# Design review: an antibody Fv against a Clostridia eL8/eL30/eS12/Gadd45 domain protein

The target is a ribosomal protein eL8/eL30/eS12/Gadd45 domain-containing protein from a Clostridia bacterium.

Target sequence: MIKQLWSNYENNLLKSPLKKIEALIGFATKAGKVVSGDQAVKAKLRHGTVRLLILAEDASQEITEYYCFKGLELGIPVIVSGTKLELGLAAGKSQRAVIGIMDKGFASSILKQVRENVVMD

Starting Fv, numbered sequentially along each chain: VH: QVQLVQSGAEVKKPGASVKVSCKASGYTFTSYGISWVRQAPGQGLEWMGWILPSSGKTSYNQKLQGRVTMTTDTSTSTAYMELRSLRSDDTAVYYCARGSEDTYYSLAYWGQGTLVTVSS VL: DIVMTQSPDSLAVSLGERATINCKSSQSHLDSNNQKIDVTWYQQKPGQPPKLLIYWTDMRDSGVPDRFSGSGSGTDFTLTISSLQAEDVAVYYCQSYGNGTITFGQGTKLEIK

Here is the predicted structure of the unmutated complex.
């Protein structure tokens, strides 16, 4: 029941082309403020502070439902940006279904980019 | 811009029900939850619950469980809060509110409030 | 559940002086997830809905004057108005979130001395 409701909720996640935020993800990664990958993000949620979750558009249904539920439970915003390959590359890693932003400033800056009207590249 | 416009003041007798509406505009209604918060005269803020318009999922303040129902009509971008079995201590201003883009629980946008008076 | 307790219940401060409002949470972390508690602050003027001031303990919402600042950690949180203006007369609320619920402090009334 709850997982089914979260699956419907996930269809309304804010989505953004990775290009809008990849530079900010890169800066956050260089600053040591990114955690990437399902296991590492889960561990950080237990033992640290995560300010923003970014899911790959091709993440599995199980992964997507889990992080949407955790985001709501913990009050952490969840957005969708890029494929697993693209998201991993932005974080300096191989394919990643999920990354976490641990810094308030980077998280706020990324969210601002996602909600702004498109500026042509 | 984001606006939340609520229905007008209501006067009710004990035992009755009230249903307050909250019409949203200036954003994608199904992308954000709506919280309801009430404030008795001269008192503080009391969170009543929230609803997610995309799924209909709700979470209610345990104190009000069983008397409150929150719904939405996505075709009109309107949220509703119904409070049943009214008592005199339910006299309050009822607000709807939406979370900010940065956090779900920081209520950045508020309706103007709806006074509900419960008296015999 | 998290309980948020504000102090003082009311205070009077002279124009241009510093006002300090405290908020104490009953716990420093969300239960089983070990995420730290963050605090949100609201301003409410008579006859108006609350207005968001501070979120994530110390981040000002857009358009909030820089004389408002938030700080704190663990269980102890503070809203500071560095130089009180006449338009700052209001009731101030702190707020936490956890496990799908929002909890407000009881409010602090701020007046001009």

All structures and binding outcomes here are predictions from modelled interfaces, and none has been measured.

## 1. Light-chain D38Q

Light-chain D38Q scores far below the starting design, which remains the template. In CDR-L1, D38 forms a salt bridge with target R51, whereas the glutamine mutant cannot be placed reliably on the target. Glutamine can hydrogen-bond but has no charge to offer arginine, which may explain the loss.

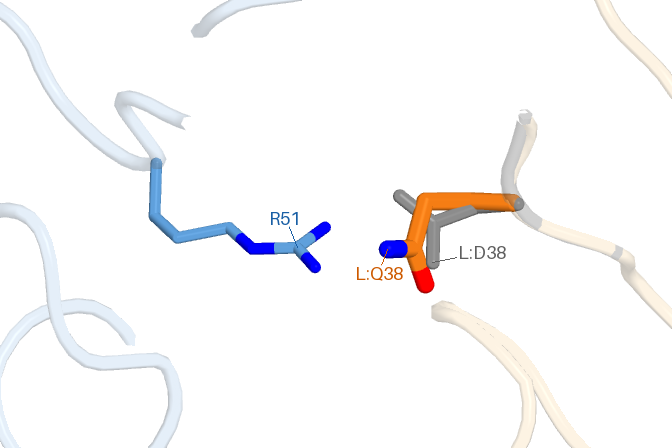
Light-chain D38Q laid onto the template's pose near target R51, with the old side chain gray, the new one orange and the target blue. The close-ups each come from a single predicted structure, whose polar contacts are dashed; the text goes by what most predictions agree on, which may be fewer bonds.

## 2. Heavy-chain Y104L

Heavy-chain Y104L is computed to be favorable and becomes the template. The CDR-H3 tyrosine rests against target G75, while leucine only grazes target L72. Heavy-chain Y32 gains contact with target R115, and heavy-chain E101 adds a backbone hydrogen bond to it, although heavy-chain K57 leaves target L5. The benefit may be indirect, with a smaller side chain letting nearby loops settle against R115.

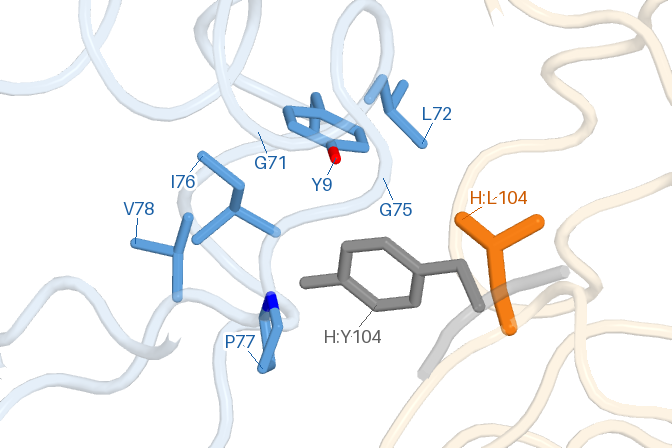
Heavy-chain Y104L with target Y9, L72, G75 and P77.

## 3. Heavy-chain K57L and light-chain G100Q

With heavy-chain K57L and light-chain G100Q, the Fv is far more likely to bind, by the model, and both enter the template. In CDR-H2, K57 lies against target L72, while leucine meets target L5, W6 and Y9, a hydrophobic helical patch suited to a nonpolar side chain. In CDR-L3, G100 only brushes target L72 and E73, while glutamine makes fuller contact with L72.

Heavy-chain S31 also gains a backbone hydrogen bond to target R115, and heavy-chain D102 loses target L111. Better packing plausibly explains the gain, but neither mutation can be credited alone.

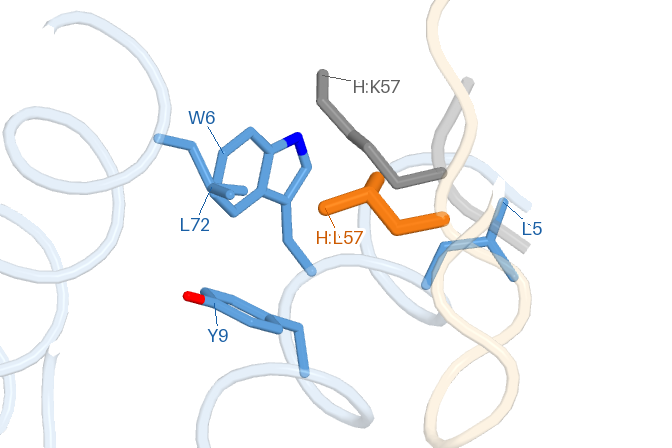
Heavy-chain K57L with target L5, W6, Y9 and L72.

## 4. Heavy-chain S55R and light-chain D58N

Heavy-chain S55R with light-chain D58N is computed to be strongly unfavorable, so the template stands. Beforehand, S55 in CDR-H2 sits against target N8 and Y9, and D58 in CDR-L2 forms a salt bridge with target K104. The mutant has no dependable pose. Arginine may crowd the helix, the neutral amide may give up a needed charge pair, or both.

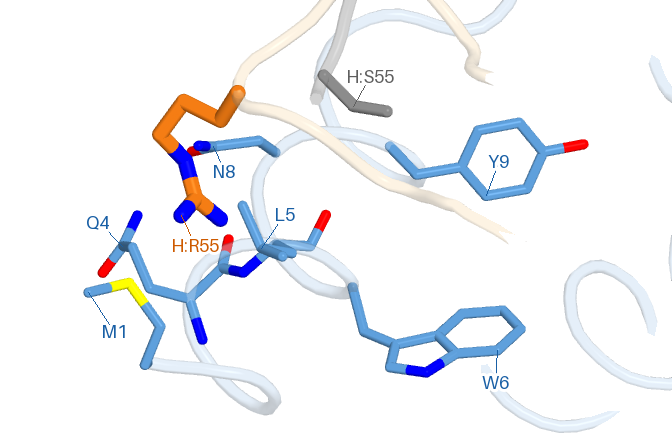
Heavy-chain S55R laid onto the template's pose, with target L5, W6, N8 and Y9.

## 5. Heavy-chain L57W and light-chain Q100K

The mutant carrying heavy-chain L57W and light-chain Q100K scores below the template and is dropped. Tryptophan keeps target L5 and W6 but loses Y9. Lysine trades packing against target L72 for a backbone-to-backbone hydrogen bond with target E73. Heavy-chain W50 also loses L72 and heavy-chain S31 its bond to target R115, despite new contacts with target N12 and L111. Poorer coverage of Y9 and L72 is a plausible cause.

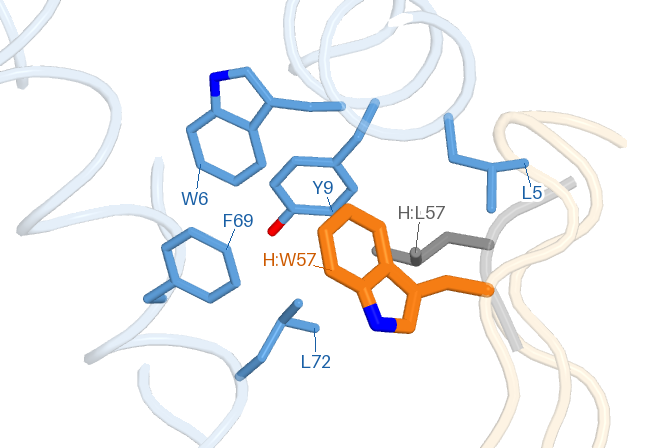
Heavy-chain L57W with target L5, W6, Y9, F69 and L72.

## 6. Heavy-chain S31L and light-chain I102M

Heavy-chain S31L and light-chain I102M make binding less likely, by the model, and neither is kept. In CDR-H1, serine's backbone hydrogen bond to target R115 gives way to glancing contact with target L14 and R115. Light-chain position 102 has no persistent target contact in either form. A hydrogen bond to the target L72 backbone passes from light-chain Y97 to heavy-chain Y105. The cost could lie in the lost R115 bond or in an indirect disturbance of CDR-L3.

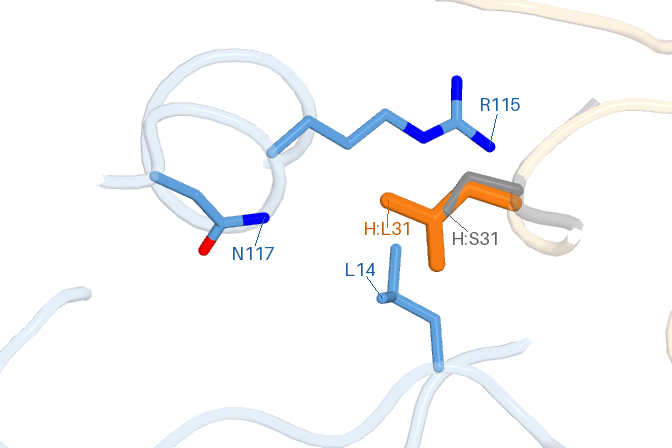
Heavy-chain S31L with target L14, R115 and N117.

## 7. Heavy-chain S31N

Heavy-chain S31N scores about level with the template, which keeps serine. Asparagine preserves the backbone hydrogen bond to target R115 and adds contact with target L14, to no evident benefit. Either small polar residue seems compatible with that bond.

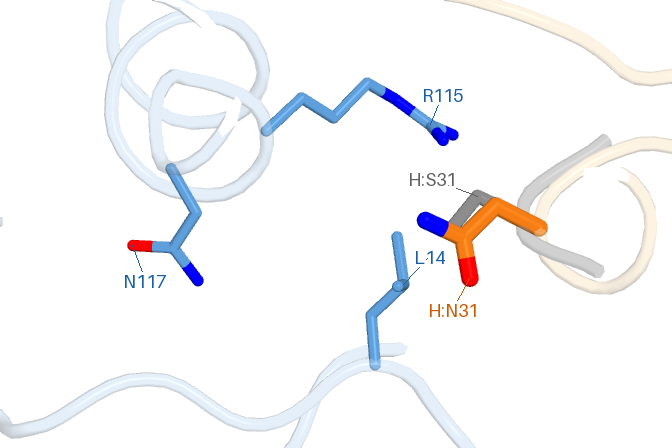
Heavy-chain S31N with target L14, R115 and N117.

## 8. Light-chain Q35K

Light-chain Q35K is computed to be roughly neutral and is not adopted. The CDR-L1 glutamine hydrogen-bonds to the backbones of target L45 and V50 and lies against target L45, G48 and L74. Lysine merely skims target R46. The contacts do not explain why so much can be lost at so little cost.

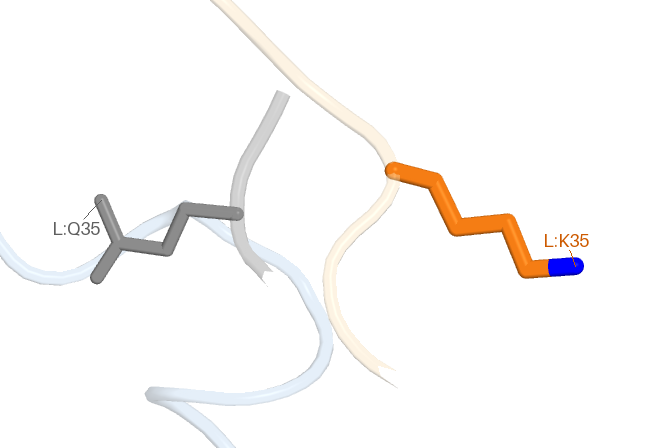
Light-chain Q35K, with the template laid onto the mutant's pose and no target residue near enough to draw.

## 9. Heavy-chain D102Y and light-chain Y97S

Together, heavy-chain D102Y and light-chain Y97S are computed to be unfavorable, leaving the template unchanged. In CDR-H3, tyrosine spreads over target S108, L111 and K112 but lacks aspartate's hydrogen bond to S108. In CDR-L3, serine gives up Y97's hydrogen bond to the target L72 backbone and its contacts with target L74 and G75.

Heavy-chain T103 and Y105 gain hydrogen bonds to the target backbone, while target R115 loses its bond to heavy-chain S31 and its salt bridge with heavy-chain E101. Each mutation removes a polar contact, so either could be responsible.

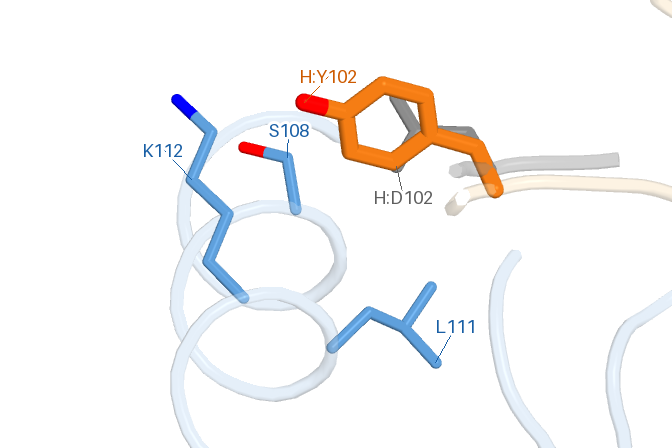
Heavy-chain D102Y with target S108, L111 and K112.

## 10. Light-chain W56E

Light-chain W56E is far less likely to bind, by the model, and is discarded. The CDR-L2 tryptophan lies against target R51 and K104, with a backbone hydrogen bond to K104. Glutamate forms salt bridges with both but loses that bond and the packing against R51. Elsewhere the heavy chain gains polar contacts while shedding packing at target L72, S108 and R115. A broad ring suits the long side chains of arginine and lysine, and charge pairs, which carry a desolvation cost, apparently cannot replace it.

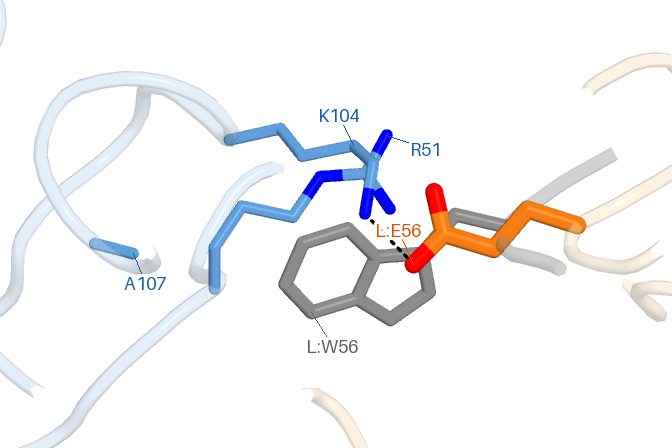
Light-chain W56E with target R51, K104 and A107.

## 11. Heavy-chain D102L and light-chain N34D

Heavy-chain D102L plus light-chain N34D scores below the template and is not carried forward. Leucine contacts target S108 and L111, but its side chain cannot make aspartate's hydrogen bond to S108. In CDR-L1, N34 hydrogen-bonds to target K70 and touches target L74, whereas aspartate lies against target R46. Light-chain Q100 also loses target L72. The lost hydrogen bonds may outweigh the added nonpolar contact, though their effects cannot be separated.

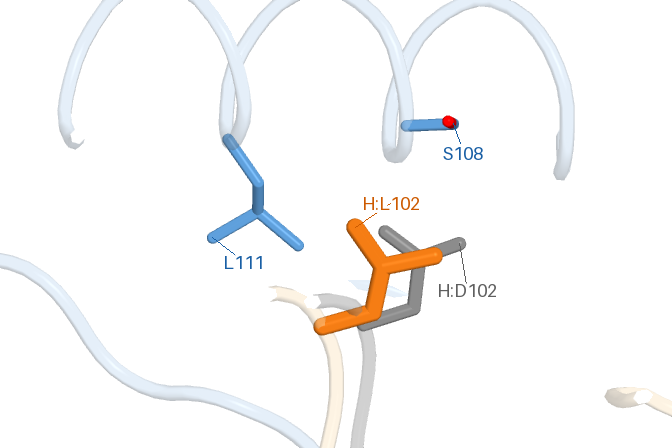
Heavy-chain D102L with target S108 and L111.

## 12. Light-chain D31S and G98R

Light-chain D31S and G98R score above the template, and both are adopted. In CDR-L1, D31 holds a negative charge near target E73, while serine makes no lasting target contact. In CDR-L3, G98 grazes E73, and arginine only lightly touches E73 and target L74. The gain comes despite losing the salt bridge from heavy-chain E101 to target R115 and light-chain L30's contact with L74. Relief of repulsion near E73 is a reasonable inference, and either mutation could contribute.

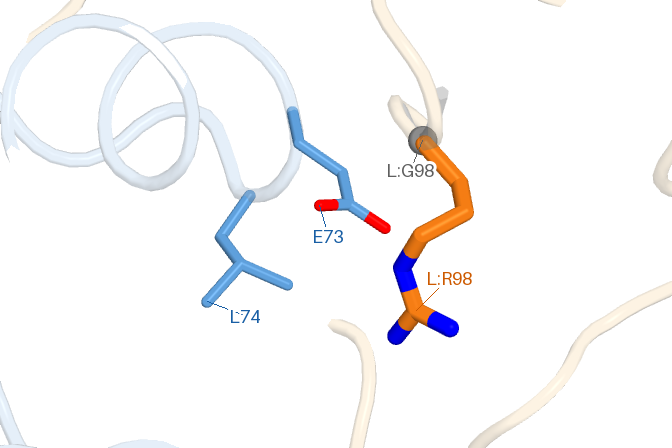
Light-chain G98R with target E73 and L74.

## 13. Heavy-chain L52Y and D102F

The pairing of heavy-chain L52Y and D102F is computed to be unfavorable, and the template stays. In CDR-H2, L52 spans target Y9 and L72, but tyrosine retains only Y9. Phenylalanine covers target S108, L111 and K112 without aspartate's hydrogen bond to S108, and heavy-chain S54 picks up target N12. Again a larger residue at heavy-chain 102 accompanies a decline, though the lost L72 contact could equally account for it.

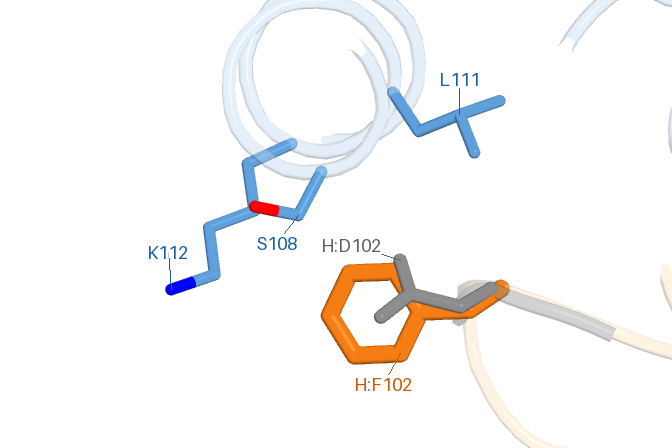
Heavy-chain D102F with target S108, L111 and K112.

## 14. Heavy-chain G26I and D102S

Heavy-chain G26I with D102S is about as likely to bind as the template, by the model, and neither is retained. Position 26 in CDR-H1 has no stable target contact before or after. Serine at 102 loses the hydrogen bond to target S108 and only brushes target P77, S108 and L111. Unless G26I compensates, that bond is dispensable, so any penalty from the earlier replacements may reflect bulk or hydrophobicity.

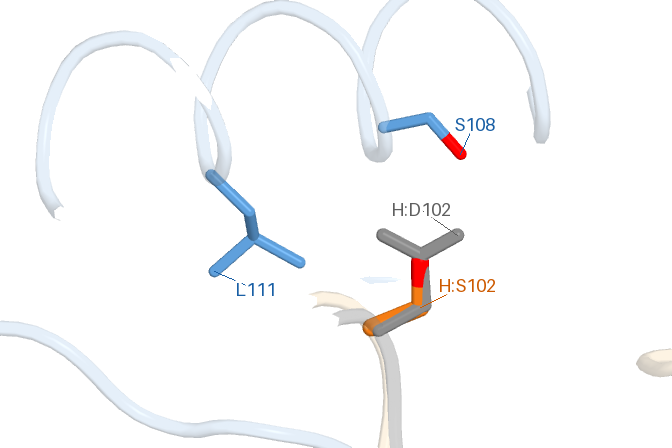
Heavy-chain D102S with target S108 and L111.

## 15. Light-chain D38Y

Light-chain D38Y is computed to be strongly unfavorable, so aspartate stays. Tyrosine replaces the salt bridge to target R51 with hydrogen bonds to R51 and the target G48 backbone. Heavy-chain L104 gains target L72 and G75, but heavy-chain L52 loses L72, and heavy-chain S31 and E101 lose contacts with target R115. Taken with D38Q, this suggests that neutral hydrogen bonding is a poor substitute for the carboxylate.

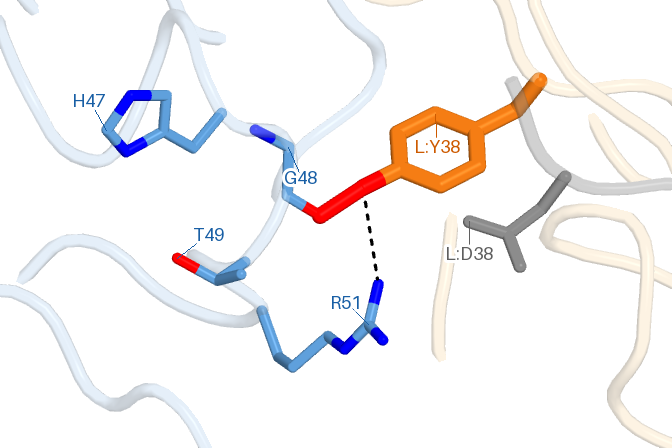
Light-chain D38Y with target H47, G48, T49 and R51.

## 16. Heavy-chain L52M

Heavy-chain L52M scores far below the template and is rejected. Like tyrosine at this position, methionine keeps target Y9 and loses target L72. Branched leucine may fit between them better than a flexible chain does, although this contact change hardly explains the size of the drop.

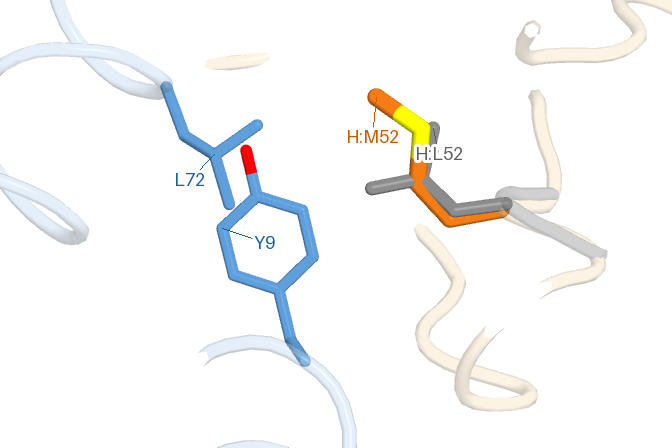
Heavy-chain L52M with target Y9 and L72.

## 17. Heavy-chain Y105S and light-chain Q35N

With heavy-chain Y105S and light-chain Q35N, binding is less likely, by the model, and the template is unchanged. Y105 in CDR-H3 rests on target G75, which serine scarcely reaches. Q35, which in this template lies against target R46 and L74, becomes an asparagine that only skims target R46 and H47. Heavy-chain L52 also loses target L72. The tolerance of Q35K points toward the missing ring as the cause, but Y105S is not tested alone.

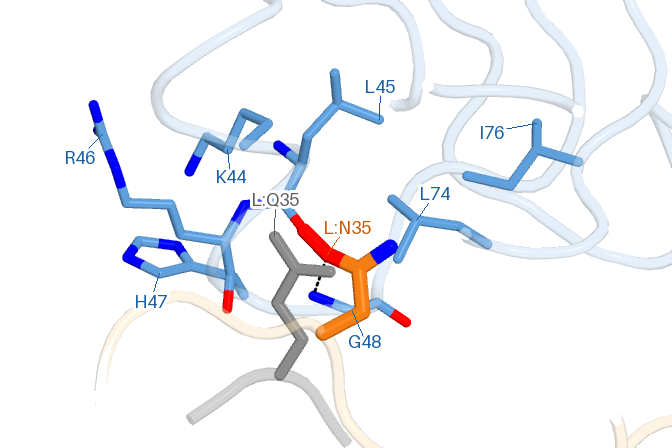
Light-chain Q35N with target L45, R46, H47 and L74.

## The final design

The best design carries heavy-chain K57L and Y104L with light-chain D31S, G98R and G100Q. It scores far above the starting Fv, and its interface is predicted with confidence.

Final sequence: VH: QVQLVQSGAEVKKPGASVKVSCKASGYTFTSYGISWVRQAPGQGLEWMGWILPSSGLTSYNQKLQGRVTMTTDTSTSTAYMELRSLRSDDTAVYYCARGSEDTLYSLAYWGQGTLVTVSS VL: DIVMTQSPDSLAVSLGERATINCKSSQSHLSSNNQKIDVTWYQQKPGQPPKLLIYWTDMRDSGVPDRFSGSGSGTDFTLTISSLQAEDVAVYYCQSYRNQTITFGQGTKLEIK

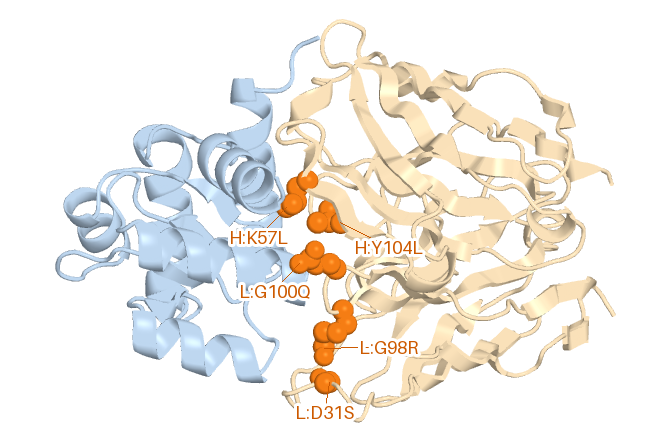
The final complex, with the target pale blue, the Fv pale orange and the side chains that differ from the start as orange spheres.

## What this target wants from a binder

The predictions favor leucines at heavy-chain 52 and 57 against the hydrophobic surface of target L5, W6, Y9 and L72, supported by heavy-chain W50 and S55 and light-chain Q100. Shape seems to matter, since even methionine at 52 fares badly. Light-chain Y97 and heavy-chain Y105 cover target G75, while leucine is preferred to tyrosine at heavy-chain 104.

At target R51 and K104, the model favors acidic and aromatic partners together: light-chain D38 for R51, light-chain W56 across both and, on less direct evidence, light-chain D58 for K104. Near target E73, it favors neutral or positive residues, as at light-chain 31 and 98. Target R115 is met by heavy-chain Y32 and by backbone hydrogen bonds with heavy-chain S31 and E101, and small polar residues appear to suit heavy-chain 31 and 102.

The clearest predicted changes to avoid are neutralizing light-chain D38, exchanging light-chain W56 for an acid and replacing heavy-chain L52. Paired mutants also caution against bulky residues at heavy-chain 55, 57 and 102, and against shrinking light-chain Y97 or heavy-chain Y105 to serine.